# Interface edits in a minibinder against a Desulfovibrio AraC effector-binding domain-containing protein

The target was an AraC effector-binding domain-containing protein from Desulfovibrio.

Target sequence: MSEFNVTIVEYPAKRLTGIKARSNMAKAQEDCPALWQRFYPNYEKVMPTAAYGVTVMINAEDFDYWAAVEDKDGRLPADLEHVDIPAGKYAVCNVPSLAKIGEAYMFVFQNWLASQQAYAYNEQSPCFELYPPHWSPEKPFEIYVAIKG

Starting minibinder: SDKEIMIAYAAIFRALYMARQFVEASDLPEEEKEELLKELDEMIEELEEKFEKFLEERREREEEER

In silico complex, binder last:
């Protein structure tokens, strides 16, 4: 019995505000360390709020990493960038703590998607993590993988 | 597919470094911060080893397809 549960949700369109790093498979380890460090002064202005880590595929090799928030009140600098999460279907997996994130992602991509035929990964839409307000590594969060079917 | 697995690795690295920043910026006692950062750095090291192995296996598959 898997410790991970995947639910399918219809997620509304959402505009997020943040910064990105353009990366690829060869550079992923180099680009990640600085992203949240650079974003944190902006996150500090709006916290406590949910934080989003977003992956947007550009092509077969390249993607954008995003650190972002929903800036409902327009508190962040106007020169920050925006990423849109399209409305649509997402496979959502609750992750009990950060220590389980690897297992959770692999479960969704390798096990859950393979275990059924109704849905496929939708590479035209992002996948993302949603960290609730006041989150810390021992607390749960969610991962969202865009699907189509 | 290799693409989906690479997306997962990218997301996991991002999340681990985000967690490092959140721990560093927190109000936790210094001893507790040190313990969490050590755990996070161990996770990052393990992930780097797994990612290197994945890249090696992918390279071998691509050579076989030539």
């Amino acid at each position: 019995m898997s410790e991970f549960n995947v639910t399918i949700v219809e997620y509304p369109a959402k505009r997020l505000t943040g910064i990105k790093a353009r990366s690829n498979m060869a550079k992923a380890q180099e680009d990640c360390p600085a992203l949240w460090q650079r974003f944190y002064p902006n996150y500090e202005k709006v916290m406590p709020t949910a934080a989003y880590g977003v992956t947007v595929m550009i092509n077969a090799e390249d993607f954008d990493y995003w650190a972002a928030v929903e800036d409902k009140d327009g508190r962040l600098p106007a020169d920050l960038e925006h990423v849109d999460i399209p409305a649509g279907k997402y496979a959502v997996c609750n992750v009990p703590s950060l220590a389980k994130i690897g297992e959770a992602y692999m479960f969704v991509f390798q096990n859950w998607l393979a275990s059924q035929q109704a849905y496929a990964y939708n590479e035209q839409s992002p996948c993302f993590e949603l960290y609730p307000p006041h989150w810390s590594p021992e607390k749960p969060f969610e991962i969202y993988v865009a699907i189509k079917g | 597919s290799d693409k989906e697995i690479m997306i997962a690795y990218a997301a996991i690295f991002r999340a681990l470094y985000m967690a490092r920043q959140f721990v560093e910026a927190s109000d936790l006692p210094e001893e507790e911060k040190e313990e969490l950062l050590k755990e996070l750095d161990e996770m990052i090291e393990e992930l780097e080893e797994k990612f290197e192995k994945f890249l090696e296996e992918r390279r071998e598959r691509e050579e076989e397809e030539r």

All structures and binding effects described here were computed, and experiments might show something different.

## Alanine 10 to isoleucine and glutamate 48 to lysine

Changing alanine 10 to isoleucine and glutamate 48 to lysine was predicted to be beneficial. Ile10 placed a larger hydrophobic group against target Phe63 and Tyr65, while Lys48 retained little of the glutamate's contact with target Gln29. Better filling of the aromatic site may have helped, but neither edit was tested alone. This mutant became the parent.

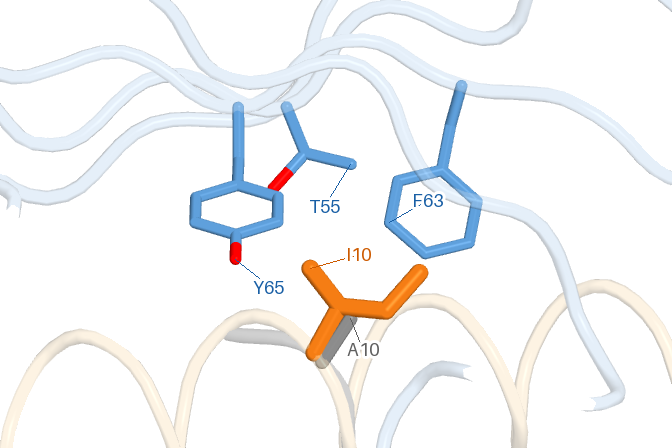
Alanine 10 (gray) to isoleucine (orange), with target Thr55, Phe63 and Tyr65 (blue). Each close-up shows one of several predicted models, with close polar atoms joined by dashes; the text follows the consensus of the predictions, so the two can differ.

## Arginine 14 to glycine

With arginine 14 to glycine, predicted binding was greatly improved. Arg14 had formed a salt bridge with target Glu129 and hydrogen bonds to Thr55 and the backbone of Gly53 and Val54. Gly14 only grazed target Trp36 and Tyr65, while binder Ile10 and Phe51 gained contact with target Met25, and binder Ala19 with target Pro137. Accommodating and desolvating the arginine probably cost more than its polar bonds repaid, and its removal may have let the helix settle. The edit was carried forward.

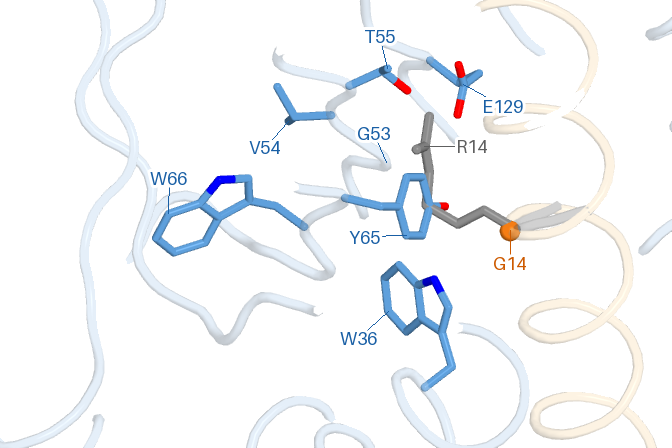
Arginine 14 to glycine, with target Trp36, Gly53, Val54, Thr55, Tyr65 and Glu129.

## Isoleucine 10 to tryptophan, alanine 11 to lysine and glycine 14 to tyrosine

The mutant combining isoleucine 10 to tryptophan, alanine 11 to lysine and glycine 14 to tyrosine was predicted to be strongly deleterious. It could not be placed reliably on the target. In the parent, Ile10 lay against target Met25, Thr55, Phe63 and Tyr65, and Ala11 against target Tyr105. Enlarging these residues along with Gly14 plausibly overcrowded the binding face.

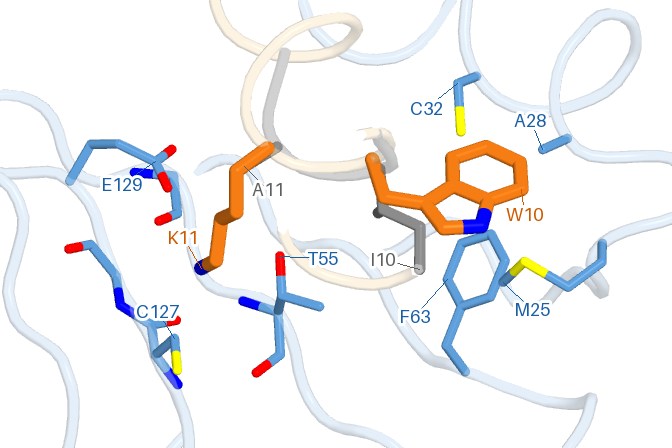
Isoleucine 10 to tryptophan and alanine 11 to lysine, superimposed on the parent's pose, with target Met25, Cys32, Thr55, Phe63 and Glu129.

## Methionine 6 to glutamate, alanine 8 to glutamine and phenylalanine 22 to aspartate

Editing methionine 6 to glutamate, alanine 8 to glutamine and phenylalanine 22 to aspartate sharply reduced predicted binding, and no dependable binding mode emerged. Met6 had touched target Met25, Ala8 target Tyr105, and Phe22 the target's aromatic cluster of Trp36, Tyr40, Tyr43 and Trp135. Polar or charged replacements were likely ill suited to these largely hydrophobic surfaces, although their separate effects were unresolved.

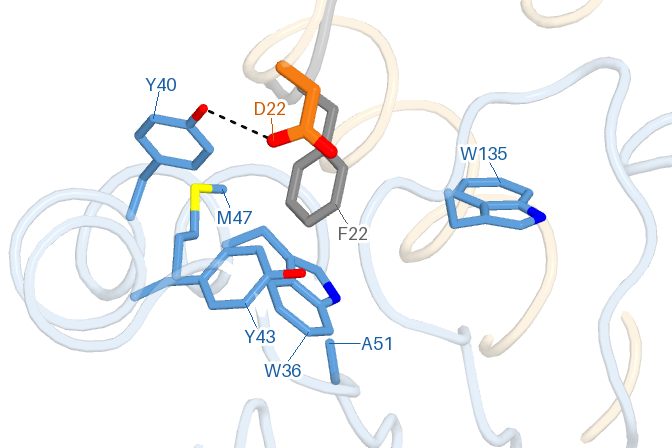
Phenylalanine 22 to aspartate, with target Trp36, Tyr40, Tyr43 and Trp135.

## Lysine 3 to methionine, tyrosine 17 to glutamate and phenylalanine 22 to isoleucine

Together, lysine 3 to methionine, tyrosine 17 to glutamate and phenylalanine 22 to isoleucine improved predicted binding. Met3 gave up a salt bridge to target Glu123 but rested against that residue and Met57. Whereas Tyr17 had contacted only target Pro33, Glu17 also reached Trp36 and hydrogen-bonded to Gln37, whose amide is a natural partner for a carboxylate. Ile22 kept target Tyr40 and Trp135, exchanging Trp36 and Tyr43 for Ser136. No single edit could be credited, and all three entered the parent.

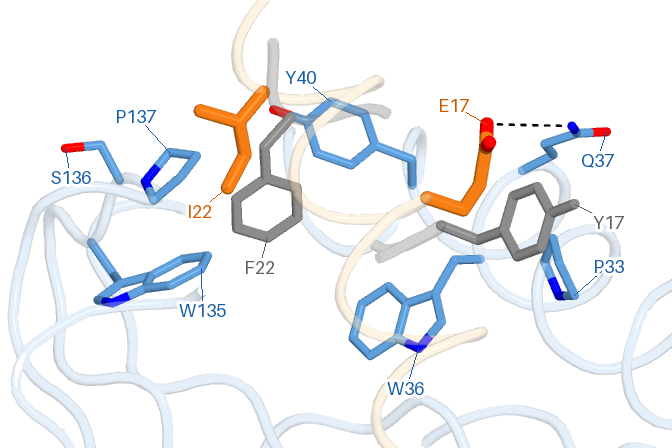
Phenylalanine 22 to isoleucine and tyrosine 17 to glutamate, with target Pro33, Trp36, Gln37, Tyr40, Trp135 and Ser136.

## Glycine 14 to isoleucine

Glycine 14 to isoleucine was predicted to be highly deleterious, leaving the binder's placement uncertain. Even without a side chain, Gly14 had brushed target Cys32, Trp36 and Tyr65. A β-branched residue, bulky close to the backbone, probably could not fit there without displacing the helix.

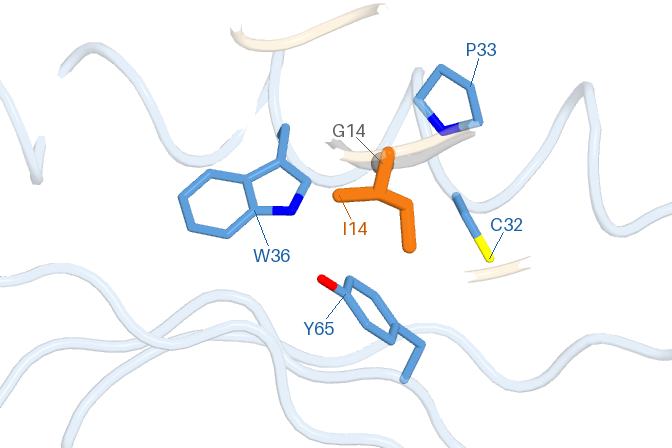
Glycine 14 to isoleucine, with target Cys32, Pro33, Trp36 and Tyr65.

## Glutamate 17 to tyrosine, isoleucine 22 to histidine and phenylalanine 51 to tryptophan

For glutamate 17 to tyrosine, isoleucine 22 to histidine and phenylalanine 51 to tryptophan, predicted binding was reduced. The restored Tyr17 touched only target Pro33, losing Trp36 and the hydrogen bond to Gln37. His22 put a more polar ring among target Tyr40, Tyr43 and Trp135. Trp51 hydrogen-bonded to the backbone of target Met25 but left Gln29. The result was consistent with a useful role for Glu17, without isolating it.

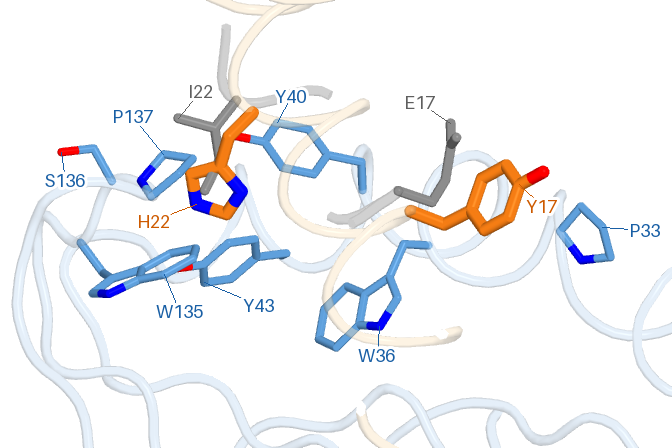
Isoleucine 22 to histidine and glutamate 17 to tyrosine, with target Pro33, Trp36, Tyr40, Tyr43 and Trp135.

## Phenylalanine 13 to tryptophan

Phenylalanine 13 to tryptophan was predicted to be neutral. The larger ring kept target Gln29 and Pro33 and added Ala28. However, binder Phe51 lost that same alanine and Ile10 lost target Cys32, suggesting that packing was merely redistributed. The parent was retained.

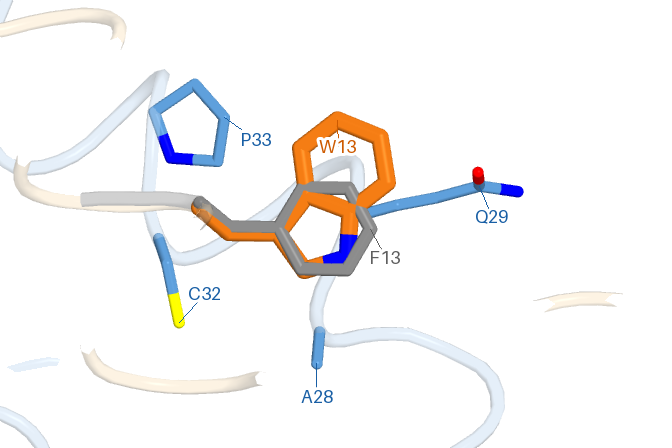
Phenylalanine 13 to tryptophan, with target Ala28, Gln29, Cys32 and Pro33.

## Glutamine 21 to methionine, isoleucine 22 to leucine and methionine 43 to glutamate

The edits glutamine 21 to methionine, isoleucine 22 to leucine and methionine 43 to glutamate left predicted binding essentially unchanged and were not kept. Met21 touched target Gln37 as well as Tyr40, and Leu22 preserved aliphatic packing against target Tyr40 and Trp135. Met43 had only skimmed target Ala99, which may explain why a glutamate with no persistent target contact was tolerated.

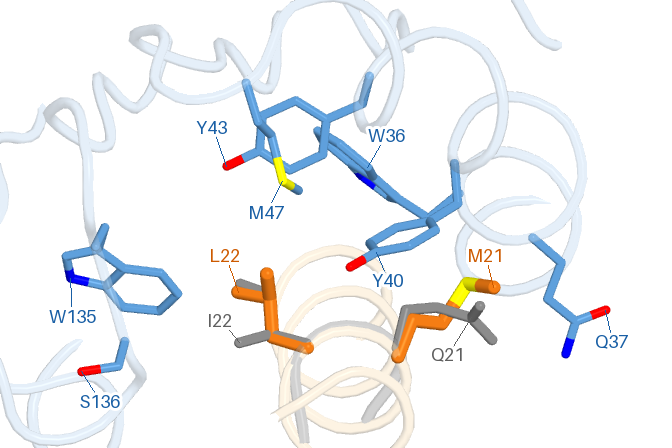
Isoleucine 22 to leucine and glutamine 21 to methionine, with target Gln37, Tyr40, Trp135 and Ser136.

## Glycine 14 to phenylalanine and phenylalanine 51 to leucine

Pairing glycine 14 to phenylalanine with phenylalanine 51 to leucine greatly reduced predicted binding. Phe14 reached target Ala21, Pro33, Leu35, Phe63 and Tyr65, but binder Ile7, Ile10 and Ala11 lost target Tyr105, Cys32 and Glu129, respectively. Leu51 kept target Met25 while losing Ala28 and Gln29. Given the earlier mutants, bulk at position 14 was the likelier cause despite the ring's new contacts, although Leu51 may have contributed.

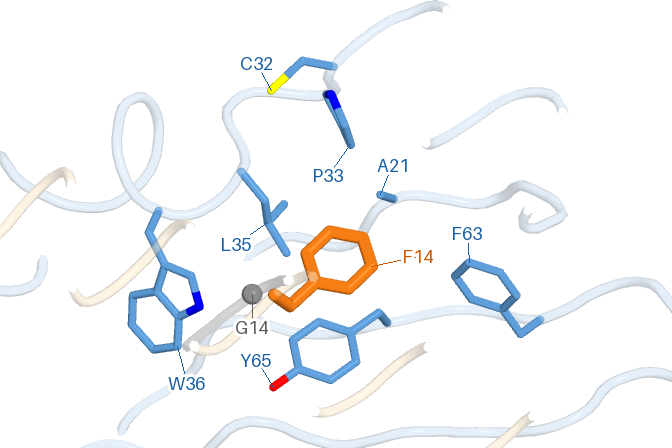
Glycine 14 to phenylalanine, with target Ala21, Pro33, Leu35, Phe63 and Tyr65.

## Phenylalanine 13 to methionine

After the edit of phenylalanine 13 to methionine, predicted binding was about the same. Met13 stayed on target Gln29 and traded Pro33 for Ala28, which binder Phe51 again lost. A flexible nonpolar chain apparently served as well as an aromatic ring here. The parent kept Phe13.

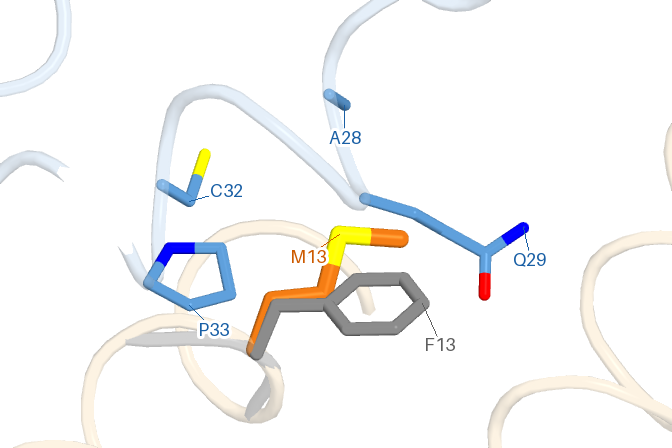
Phenylalanine 13 to methionine, with target Ala28, Gln29, Cys32 and Pro33.

## Methionine 6 to tyrosine and methionine 43 to tryptophan

The mutant carrying methionine 6 to tyrosine and methionine 43 to tryptophan was predicted to be neutral and was not adopted. Tyr6 retained target Met25 and Phe63, added Met57 and Glu61, and hydrogen-bonded to the backbone of Met25 and Glu61. Trp43 settled against target Leu98 and Ala99. These gains may have been offset by contacts lost at binder Ile7, Ile10 and Ala11.

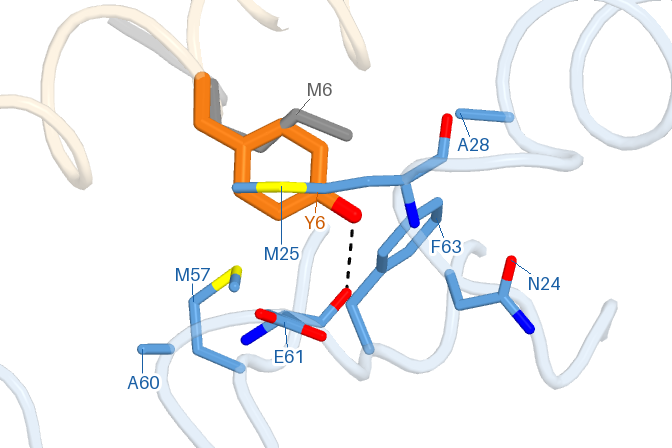
Methionine 6 to tyrosine, with target Met25, Met57, Glu61 and Phe63.

## Alanine 8 to methionine, isoleucine 10 to valine and leucine 55 to tyrosine

With alanine 8 to methionine, isoleucine 10 to valine and leucine 55 to tyrosine, predicted binding was effectively unchanged. Met8 extended beyond target Tyr105 to Gly102 and Met106. Val10, β-branched like isoleucine, kept target Cys32, Thr55, Phe63 and Tyr65, and Tyr55 stayed on target Met25. The central packing appeared to be conserved, and the parent was not replaced.

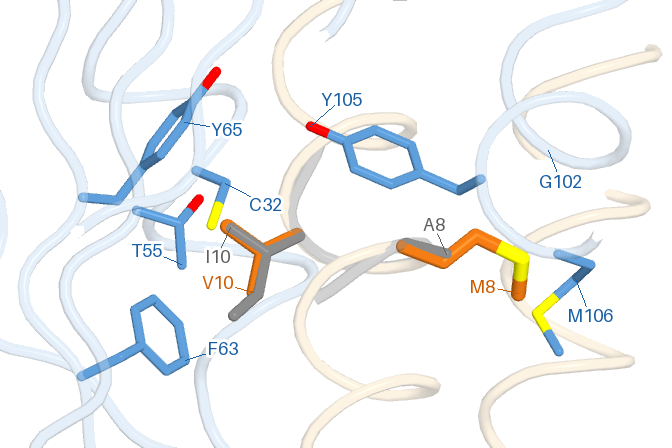
Isoleucine 10 to valine and alanine 8 to methionine, with target Cys32, Thr55, Phe63, Tyr65, Gly102, Tyr105 and Met106.

## Glutamate 4 to methionine, isoleucine 7 to leucine and glutamine 21 to alanine

Combining glutamate 4 to methionine, isoleucine 7 to leucine and glutamine 21 to alanine was predicted to be strongly deleterious. Met4 added target Leu113 and Tyr121 to its contact with Phe109. Leu7 kept target Phe109 and Cys127 and gained Thr55, but lost Met57, Tyr105 and Tyr121. Binder Ala21 touched target Trp36 instead of Tyr40. The hydrophobic site around position 7 may depend on isoleucine's shape, but the other edits could not be excluded as causes.

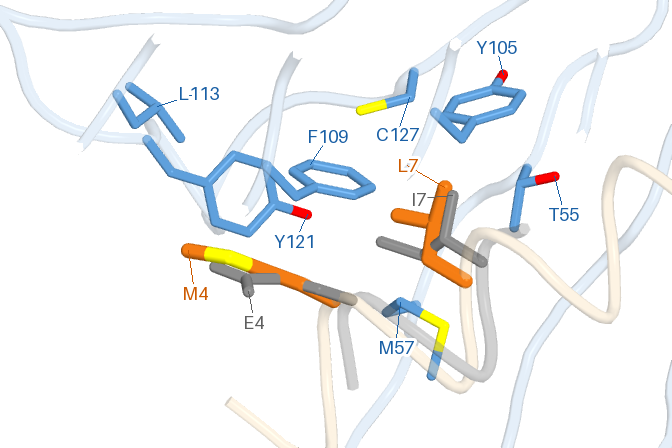
Isoleucine 7 to leucine and glutamate 4 to methionine, with target Met57, Tyr105, Phe109, Leu113, Tyr121 and Cys127.

## Phenylalanine 13 to histidine

Phenylalanine 13 to histidine reduced predicted binding. His13 kept target Pro33 but shifted from Gln29 to Cys32, while binder Ile5, Ile10 and Ala11 lost contacts. Since both tryptophan and methionine had been tolerated, histidine's polarity was a more plausible explanation than a strict requirement for phenylalanine's shape.

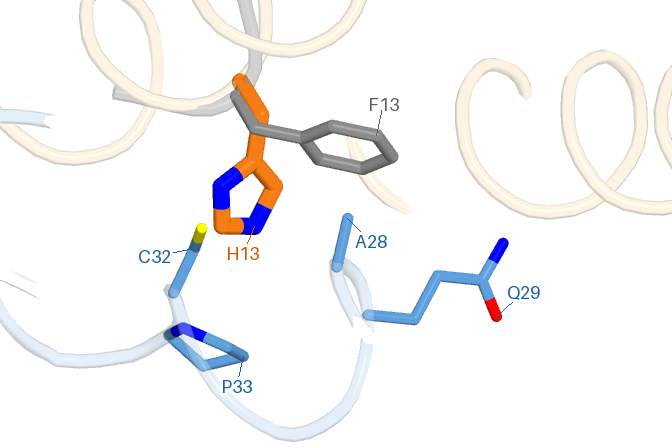
Phenylalanine 13 to histidine, with target Ala28, Gln29, Cys32 and Pro33.

## Glutamate 4 to arginine

The charge reversal of glutamate 4 to arginine was predicted to be neutral. Arg4 remained against target Phe109, hydrogen-bonded to its backbone and also reached Tyr121. The sign of the charge seemed to matter little here, and the added contacts brought no clear predicted gain. Glu4 was retained.

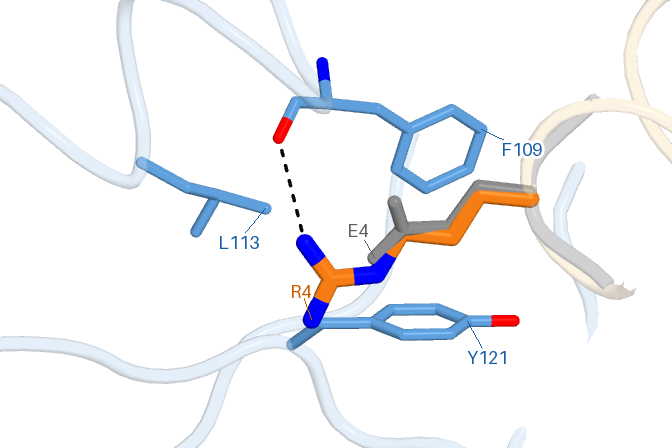
Glutamate 4 to arginine, with target Phe109, Leu113 and Tyr121.

## Isoleucine 10 to methionine

Isoleucine 10 to methionine was predicted to be deleterious. Met10 held target Cys32, Thr55 and Phe63 but lost Tyr65, which alanine, valine and isoleucine had all contacted. This site probably suited a compact side chain better than a long, flexible one of similar hydrophobicity.

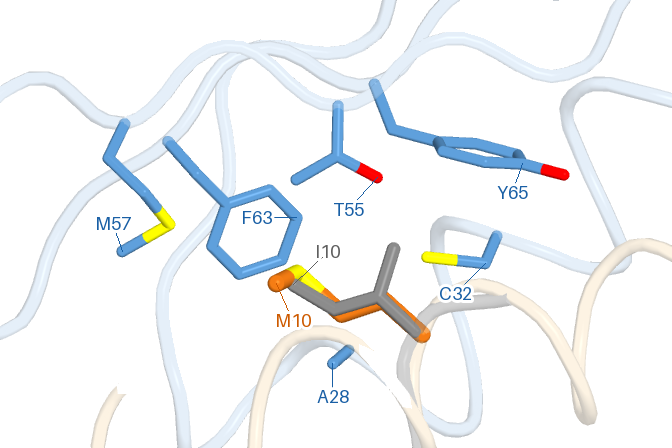
Isoleucine 10 to methionine, with target Cys32, Thr55, Phe63 and Tyr65.

## The final design and the target's predicted preferences

The best design carried lysine 3 to methionine, alanine 10 to isoleucine, arginine 14 to glycine, tyrosine 17 to glutamate, phenylalanine 22 to isoleucine and glutamate 48 to lysine. Its predicted binding was greatly improved over the start, and its interface was modelled with confidence.

Final sequence: SDMEIMIAYIAIFGALEMARQIVEASDLPEEEKEELLKELDEMIEELKEKFEKFLEERREREEEER

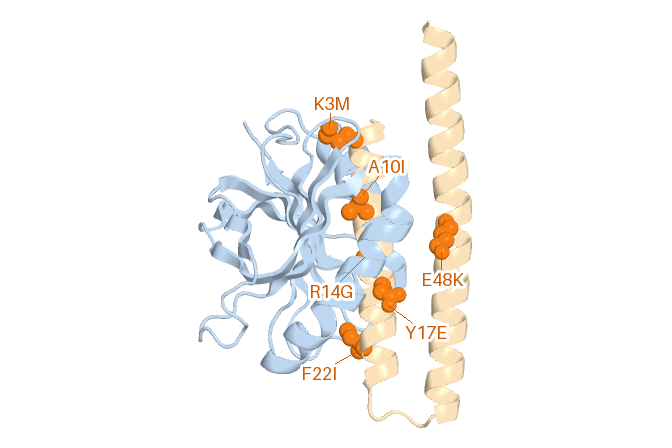
The final complex, with the target in pale blue, the binder in pale orange and side chains differing from the start as orange spheres.

The binder's first helix carried most of the modelled interface, supported by Phe51, Leu55 and Arg58 of the second helix around target Met25. The predictions most clearly favored glycine at position 14, facing target Cys32, Trp36 and Tyr65. They also favored a compact, branched hydrophobic residue at position 10, against target Phe63 and Tyr65, and a nonpolar residue at position 13, where phenylalanine, tryptophan and methionine were comparable. Less directly, combined edits supported isoleucine at position 7, glutamate at position 17 to hydrogen-bond with target Gln37, and isoleucine or leucine at position 22 against target Tyr40 and Trp135. Binder positions 4 and 43 appeared more permissive.

The predictions disfavored bulk at position 14, even when it brought a salt bridge or aromatic packing, as well as methionine at position 10 and histidine at position 13. Mutants with polar residues at position 22 also fared poorly, though always alongside other edits. Overall, they favored a closely fitting, largely hydrophobic helix face over larger side chains that simply touched more of the target.